Interviewer: What surface of the target does this binder cover?

Designer: The target is the molybdopterin synthase sulfur carrier subunit. The binder, a nanobody, covers a patch of strands with exposed hydrophobic side chains, along with neighbouring loops, the edge of a helix and the C-terminal tail. All the structures and binding effects we discuss are computed, not measured.

Interviewer: The target sequence is: MPKVTVRYWAAAKAAAGVAEEPFDAATLAEALDAVRERHPGELTRVLRRCSFLIDGDPVGTRGHETVRLADGGTVEVLPPFAGG

The starting nanobody is: EVQLVESGGGLVQPGGSLRLSCAASGFTLSDYFMSWVRQAPGKGLEWIGRILSPRYTQYNPSLESLVTISRDNSKNTLYLQMNSLRAEDTATYYCAREDRDGSDDPLRSLDYWGQGTTVTVSS

Predicted starting complex, target first:
Amino acid sequence: MPKVTVRYWAAAKAAAGVAEEPFDAATLAEALDAVRERHPGELTRVLRRCSFLIDGDPVGTRGHETVRLADGGTVEVLPPFAGG
Amino acid sequence: EVQLVESGGGLVQPGGSLRLSCAASGFTLSDYFMSWVRQAPGKGLEWIGRILSPRYTQYNPSLESLVTISRDNSKNTLYLQMNSLRAEDTATYYCAREDRDGSDDPLRSLDYWGQGTTVTVSS
């Protein structure tokens, strides 16, 4: 099971109460399920509007269950941004 | 101590190109969104764009075709490439670090700023 770091930005960081957390997950879908389980309140709501980077790469429109995570990898959780 | 030092400004002819640099110290540049902002004489601040990774940049739509933001992590340095410069691009250019607690407003979340470097576009 890959060990990954989930990093939270802006409103996601505020909702999580921490800047980053470790998880064991093989796909982005599994990582986000684990995030929601640990944070069932505001962060779960904020996640609906977030985009994600995997090791710096945007996920885009890919299904989260198809996005594999590498051991030691990083998931960036990015709420909406008005600048464009 | 967090420091940002811009360089590369100067006089350039209309239609020319210029690359500005921003040397960062006291923090790892790739751990933050980093922005470029400019201020023309007598005008307000104009956000140019920001970068988190080589594949994740966002730009002010009005400037997107004229600028490219990049970085060199080995030198902890941020760059702004500007092309097809016009007189209206005359400004002081700042690099700035985005606070991780941020907001959706590009200018409100910037916690550390450089001193700026001045670009004058003139024949």

Numbering runs sequentially along each chain, without an antibody scheme. Each round compares one mutation with the template, the best design so far. What does D101Y do?

Designer: The modelled interaction gets weaker. D101, in CDR3, forms a salt bridge with K13 on the target's helix. Tyrosine has no charge to offer that lysine, a plausible cause, although the variant's placement is too uncertain to describe its contacts.

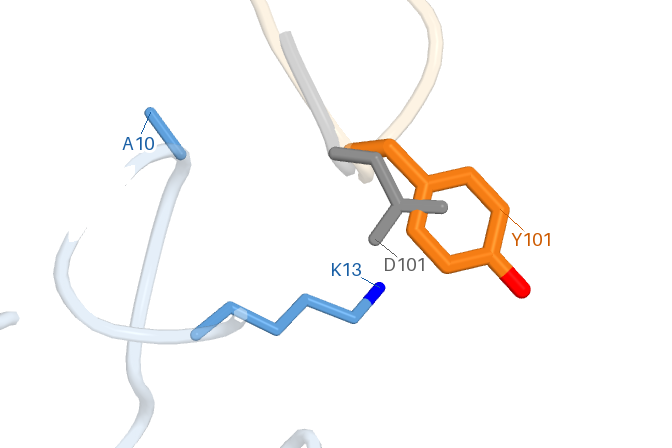
D101Y near target A10 and K13, with the old side chain gray, the new one orange and target residues blue. These views use one predicted model apiece and draw its polar contacts as dashes; only those that persist from model to model count as bonds in the text.

Interviewer: And next door, R100D?

Designer: It is predicted to be deleterious. R100 lies against target W9 and makes a backbone hydrogen bond with target A10. It also sits near the target's positive R7, so an acid might look attractive, but no reliable binding arrangement emerges. Aspartate may be too short to replace the packing.

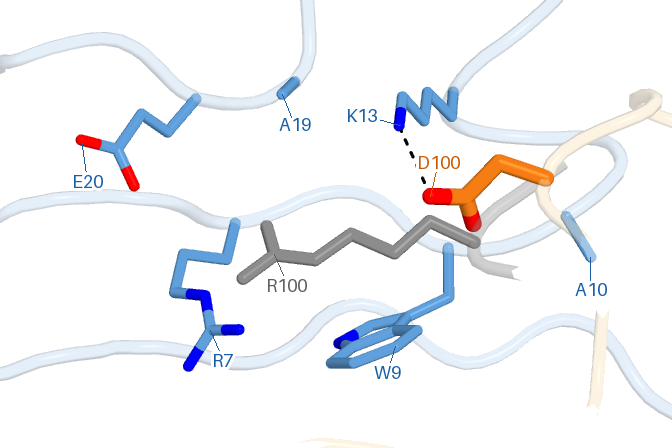
R100D with target R7, W9, A10 and their neighbours.

Interviewer: What about L52I, in CDR2?

Designer: That weakens the modelled interaction. L52 rests on W9 and L53 in the target's strands. Isoleucine is similarly hydrophobic but branches closer to the backbone, so shape may matter here. Its own contacts are uncertain.

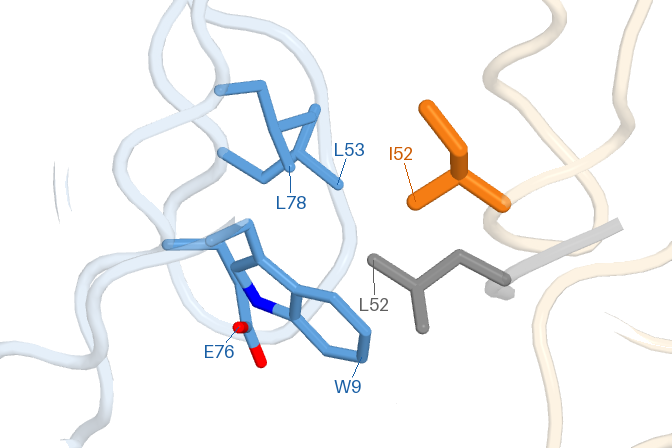
L52I among target W9, L53, E76 and L78.

Interviewer: How does D31R fare, in CDR1?

Designer: The modelled interaction gets stronger, and this becomes the template. Aspartate forms a salt bridge with target R7, whereas arginine forms one with target E20 and keeps the backbone hydrogen bond to R7. The binder's R100 also gains hydrogen bonds to the backbone of target Y8 and A19. Together these seem to outweigh putting another positive charge beside R7.

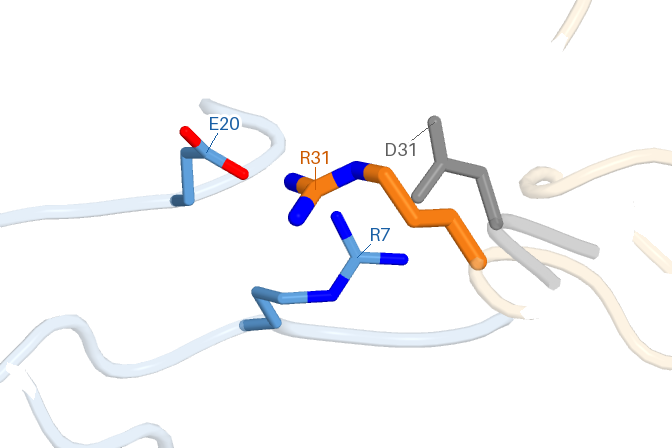
D31R beside target R7 and E20.

Interviewer: What happens with R108D?

Designer: It is predicted to be beneficial and joins D31R in the template. Neither residue at this CDR3 position touches the target consistently, so the contacts don't explain the gain.

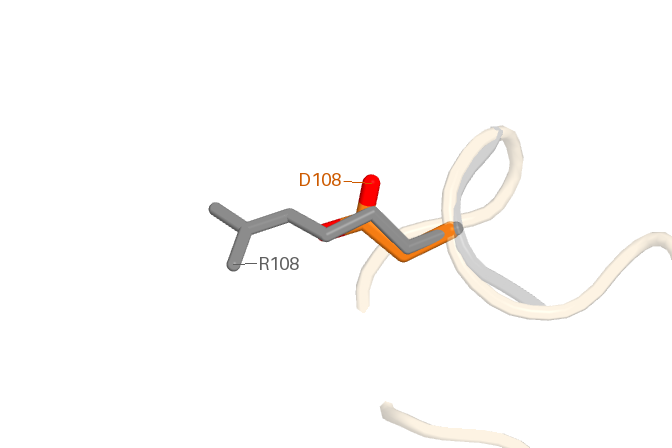
R108D, with no target residue near enough to draw.

Interviewer: What does R100G do?

Designer: The modelled interaction weakens. Glycine keeps the backbone bond to target A10, but loses arginine's packing against W9 and K13 and its hydrogen bonds to Y8 and A19. Binder L52 also loses touch with target W9. A new backbone hydrogen bond from binder D99 to target K13 apparently fails to compensate.

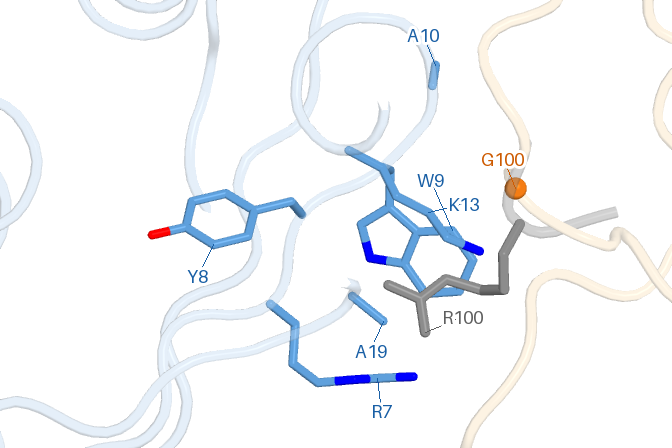
R100G with target R7, Y8, W9, A10, K13 and A19.

Interviewer: And R100I?

Designer: That is predicted to be strongly deleterious. Isoleucine still meets target W9 and K13 and keeps the A10 bond, but the bonds to Y8 and A19 go, as does binder L52's contact with W9. Glycine shares those losses at less cost, so perhaps the branched shape fits poorly.

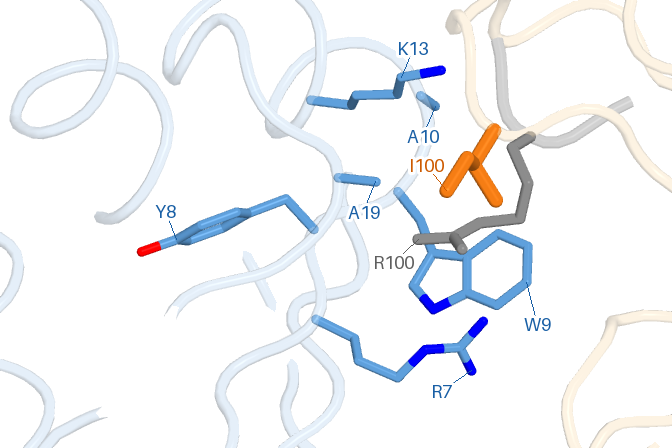
R100I with target R7, Y8, W9, A10, K13 and A19.

Interviewer: What about R100M?

Designer: The prediction is neutral, and the template keeps arginine. Methionine lies along target R7, W9 and A19 and retains the A10 bond. Arginine's side-chain hydrogen bonds and K13 contact disappear, along with binder L52's contact with W9, but so does the like charge beside R7. Taken together, the variants suggest this position suits a long, flexible side chain.

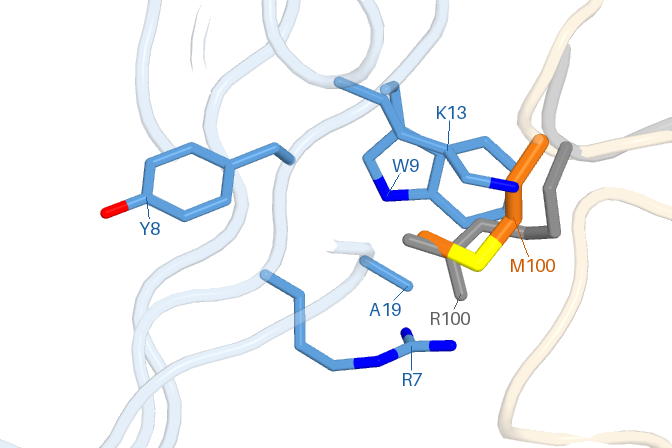
R100M with target R7, Y8, W9, K13 and A19.

Interviewer: In CDR2, how does R50M turn out?

Designer: The modelled interaction gets much weaker. R50 presses against F81 in the target's tail, and with methionine the binder cannot be placed reliably. Arginine's flat, charged end can stack on aromatic rings, which may be what is missing.

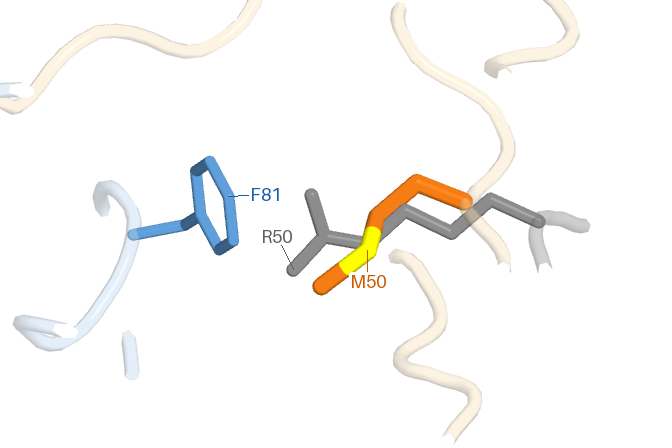
R50M beside target F81.

Interviewer: What is the effect of D101L?

Designer: A large weakening of the modelled interaction, with no dependable picture of the complex. Leucine, like tyrosine, cannot form the salt bridge to target K13, so both results point to the value of a negative charge here.

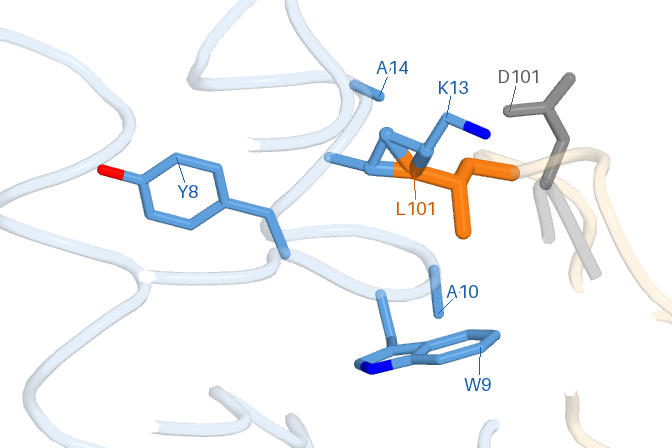
D101L near target Y8, W9, A10, K13 and A14.

Interviewer: And R31Y?

Designer: It is predicted to be deleterious. Tyrosine preserves the backbone hydrogen bond to target R7 but gives up the salt bridge to target E20. Aspartate lacks that bridge too, which suggests that reaching E20 is arginine's advantage.

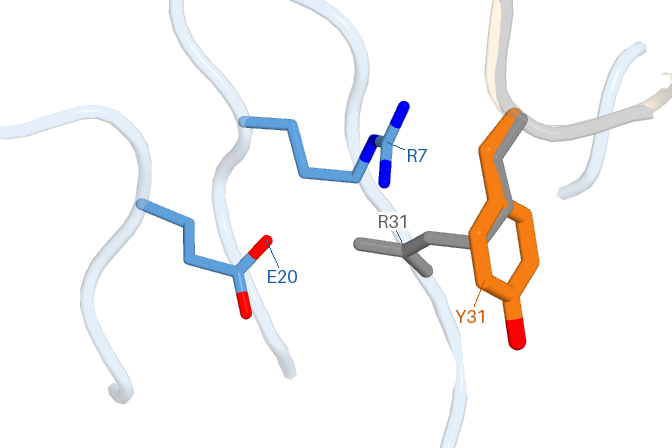
R31Y beside target R7 and E20.

Interviewer: What does S53G do in CDR2?

Designer: It makes the modelled interaction weaker. Serine nestles against target G56 and hydrogen bonds to its backbone, while glycine makes no lasting contact. Binder Y56 picks up target P58, but binder R55 stops packing against target D57. The small hydroxyl probably helps hold these two loops together.

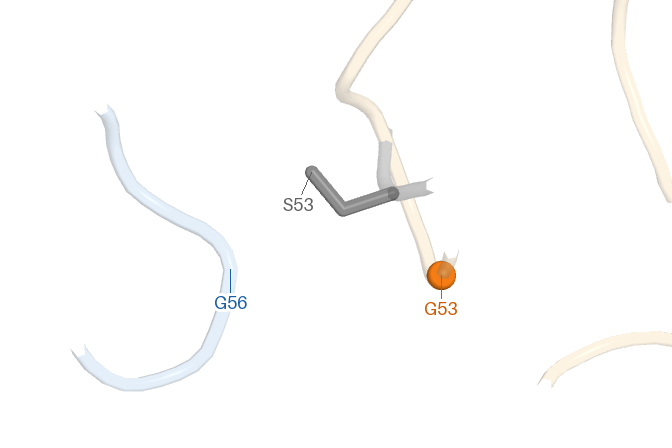
S53G beside target G56.

Interviewer: How about R50F?

Designer: Strongly deleterious, by the prediction. A ring could in principle replace arginine against target F81, yet no trustworthy arrangement results. Alongside methionine, this suggests that hydrophobicity alone is not enough here.

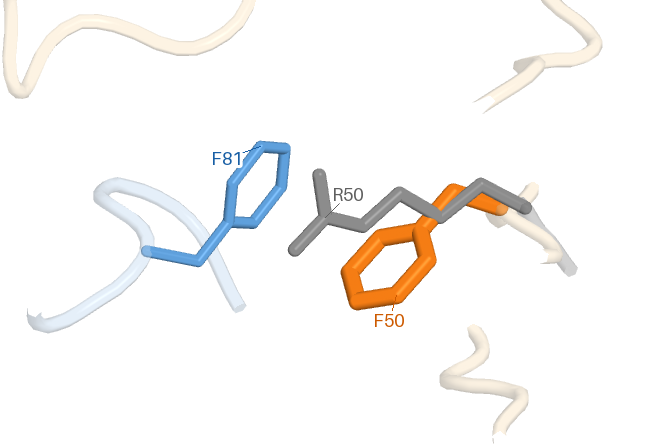
R50F beside target F81.

Interviewer: What happens with G102F, in CDR3?

Designer: The modelled interaction becomes far weaker. G102 only grazes target A10, and where the phenylalanine variant sits is unclear. The loop may need glycine's small size or backbone freedom.

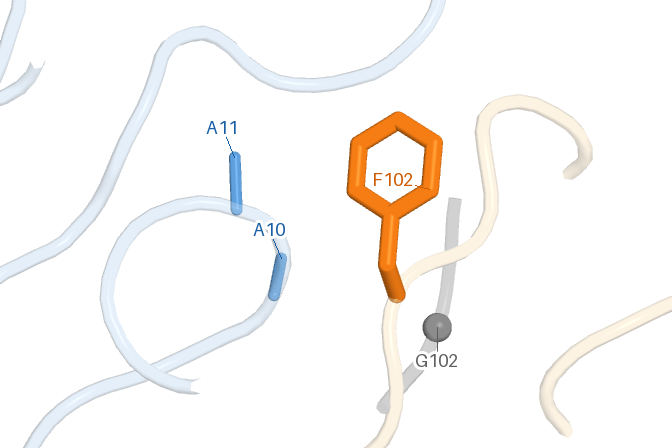
G102F near target A10 and A11.

Interviewer: And L29F, in CDR1?

Designer: This strengthens the modelled interaction, and the template takes it on. Neither leucine nor phenylalanine keeps contact with the target, although binder Y56 now meets target P58. An indirect effect on loop positioning is possible, but the contacts don't establish it.

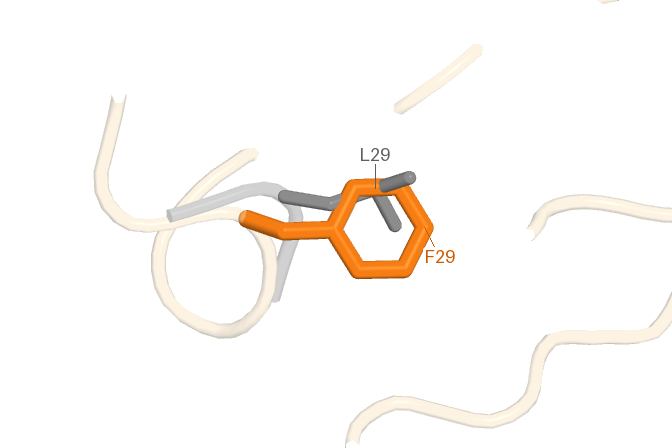
L29F, with no target residue near enough to draw.

Interviewer: What does G102Y do?

Designer: It is predicted to be highly deleterious. Glycine brushes target A10 and A11 in this template, and tyrosine brushes only A10. Elsewhere, binder R100 loses its packing with target K13, and binder D104 loses its backbone bond to target A82. As with phenylalanine, a bulky ring may distort CDR3.

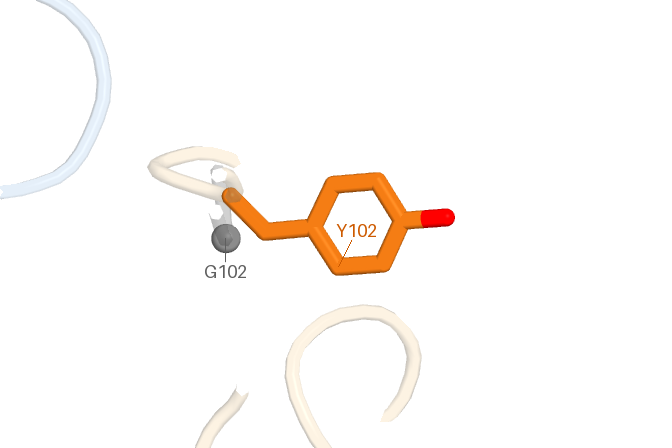
G102Y, with no target residue near enough to draw.

Interviewer: How does L52R fare?

Designer: The modelled interaction weakens sharply. Leucine now touches target W9, L53 and E76. Arginine might seem a partner for that glutamate, but the variant has no credible placement. Given the isoleucine result, the site appears to need both leucine's shape and its nonpolar character.

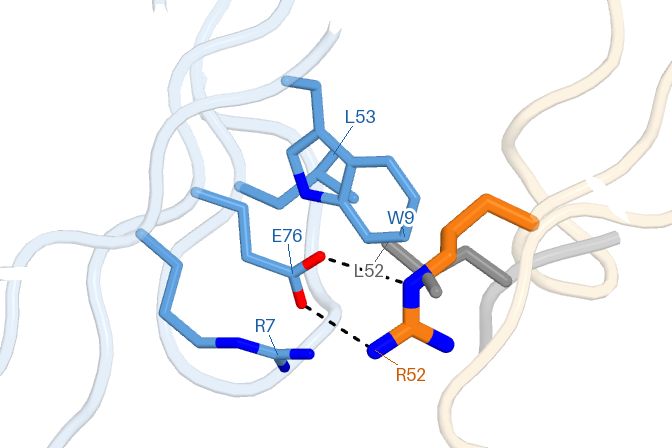
L52R among target R7, W9, L53 and E76.

Interviewer: And D104L, in CDR3?

Designer: It is predicted to be deleterious. Both residues make the same backbone hydrogen bond with target A82, so the contacts leave the loss unexplained.

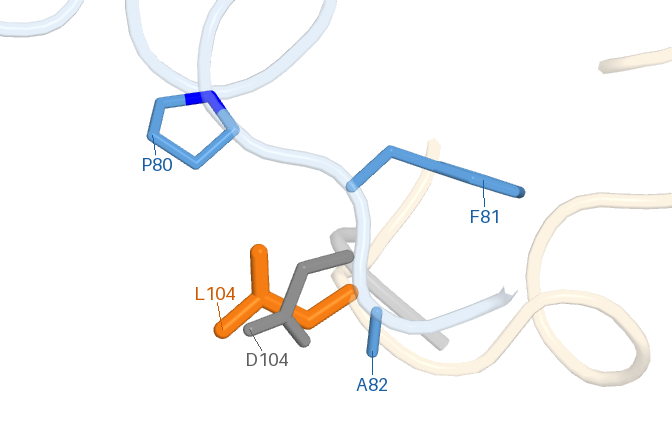
D104L near target P80, F81 and A82.

Interviewer: Which variant ranks highest overall?

Designer: The one carrying L29F, D31R and R108D. Its modelled interaction is far stronger than the starting design's, with moderate confidence in the predicted interface. Its sequence is: EVQLVESGGGLVQPGGSLRLSCAASGFTFSRYFMSWVRQAPGKGLEWIGRILSPRYTQYNPSLESLVTISRDNSKNTLYLQMNSLRAEDTATYYCAREDRDGSDDPLDSLDYWGQGTTVTVSS

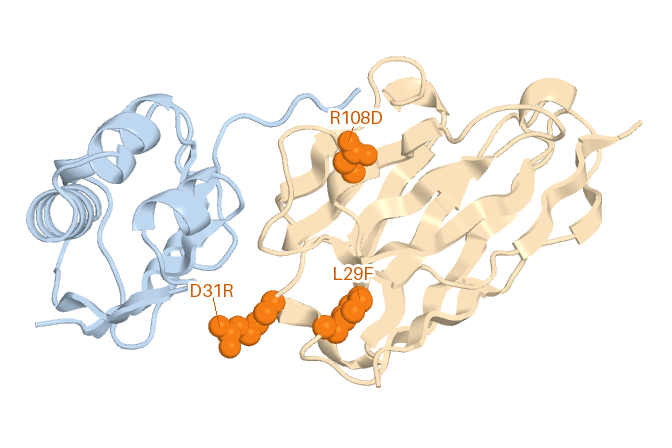
The final complex, with the target pale blue, the binder pale orange and the side chains changed by L29F, D31R and R108D as orange spheres.

Interviewer: So what does this target want from a binder?

Designer: The predictions favor a hydrophobic centre with specific polar partners around it. Binder F33, L52 and Y56 cover target W9, L53 and L78, with leucine preferred at 52. Binder W47, R50 and P106 gather around target F81, with arginine preferred at 50. Of those six positions, only 50 and 52 are probed by mutation.

Around the rim, they favor arginine at binder position 31 to reach target E20, an acid at 101 for target K13, and serine at 53 for the backbone of target G56. Binder R55 adds an untested salt bridge to target D57. Position 100 suits a long side chain, arginine or methionine, lying against target W9. Binder F29, D104 and D108 are also preferred, for reasons the contacts leave open.

On the binder, the predictions argue against aromatic bulk in place of G102, hydrophobic replacements for R50 or D101, isoleucine or arginine at 52, and short or beta-branched residues at 100.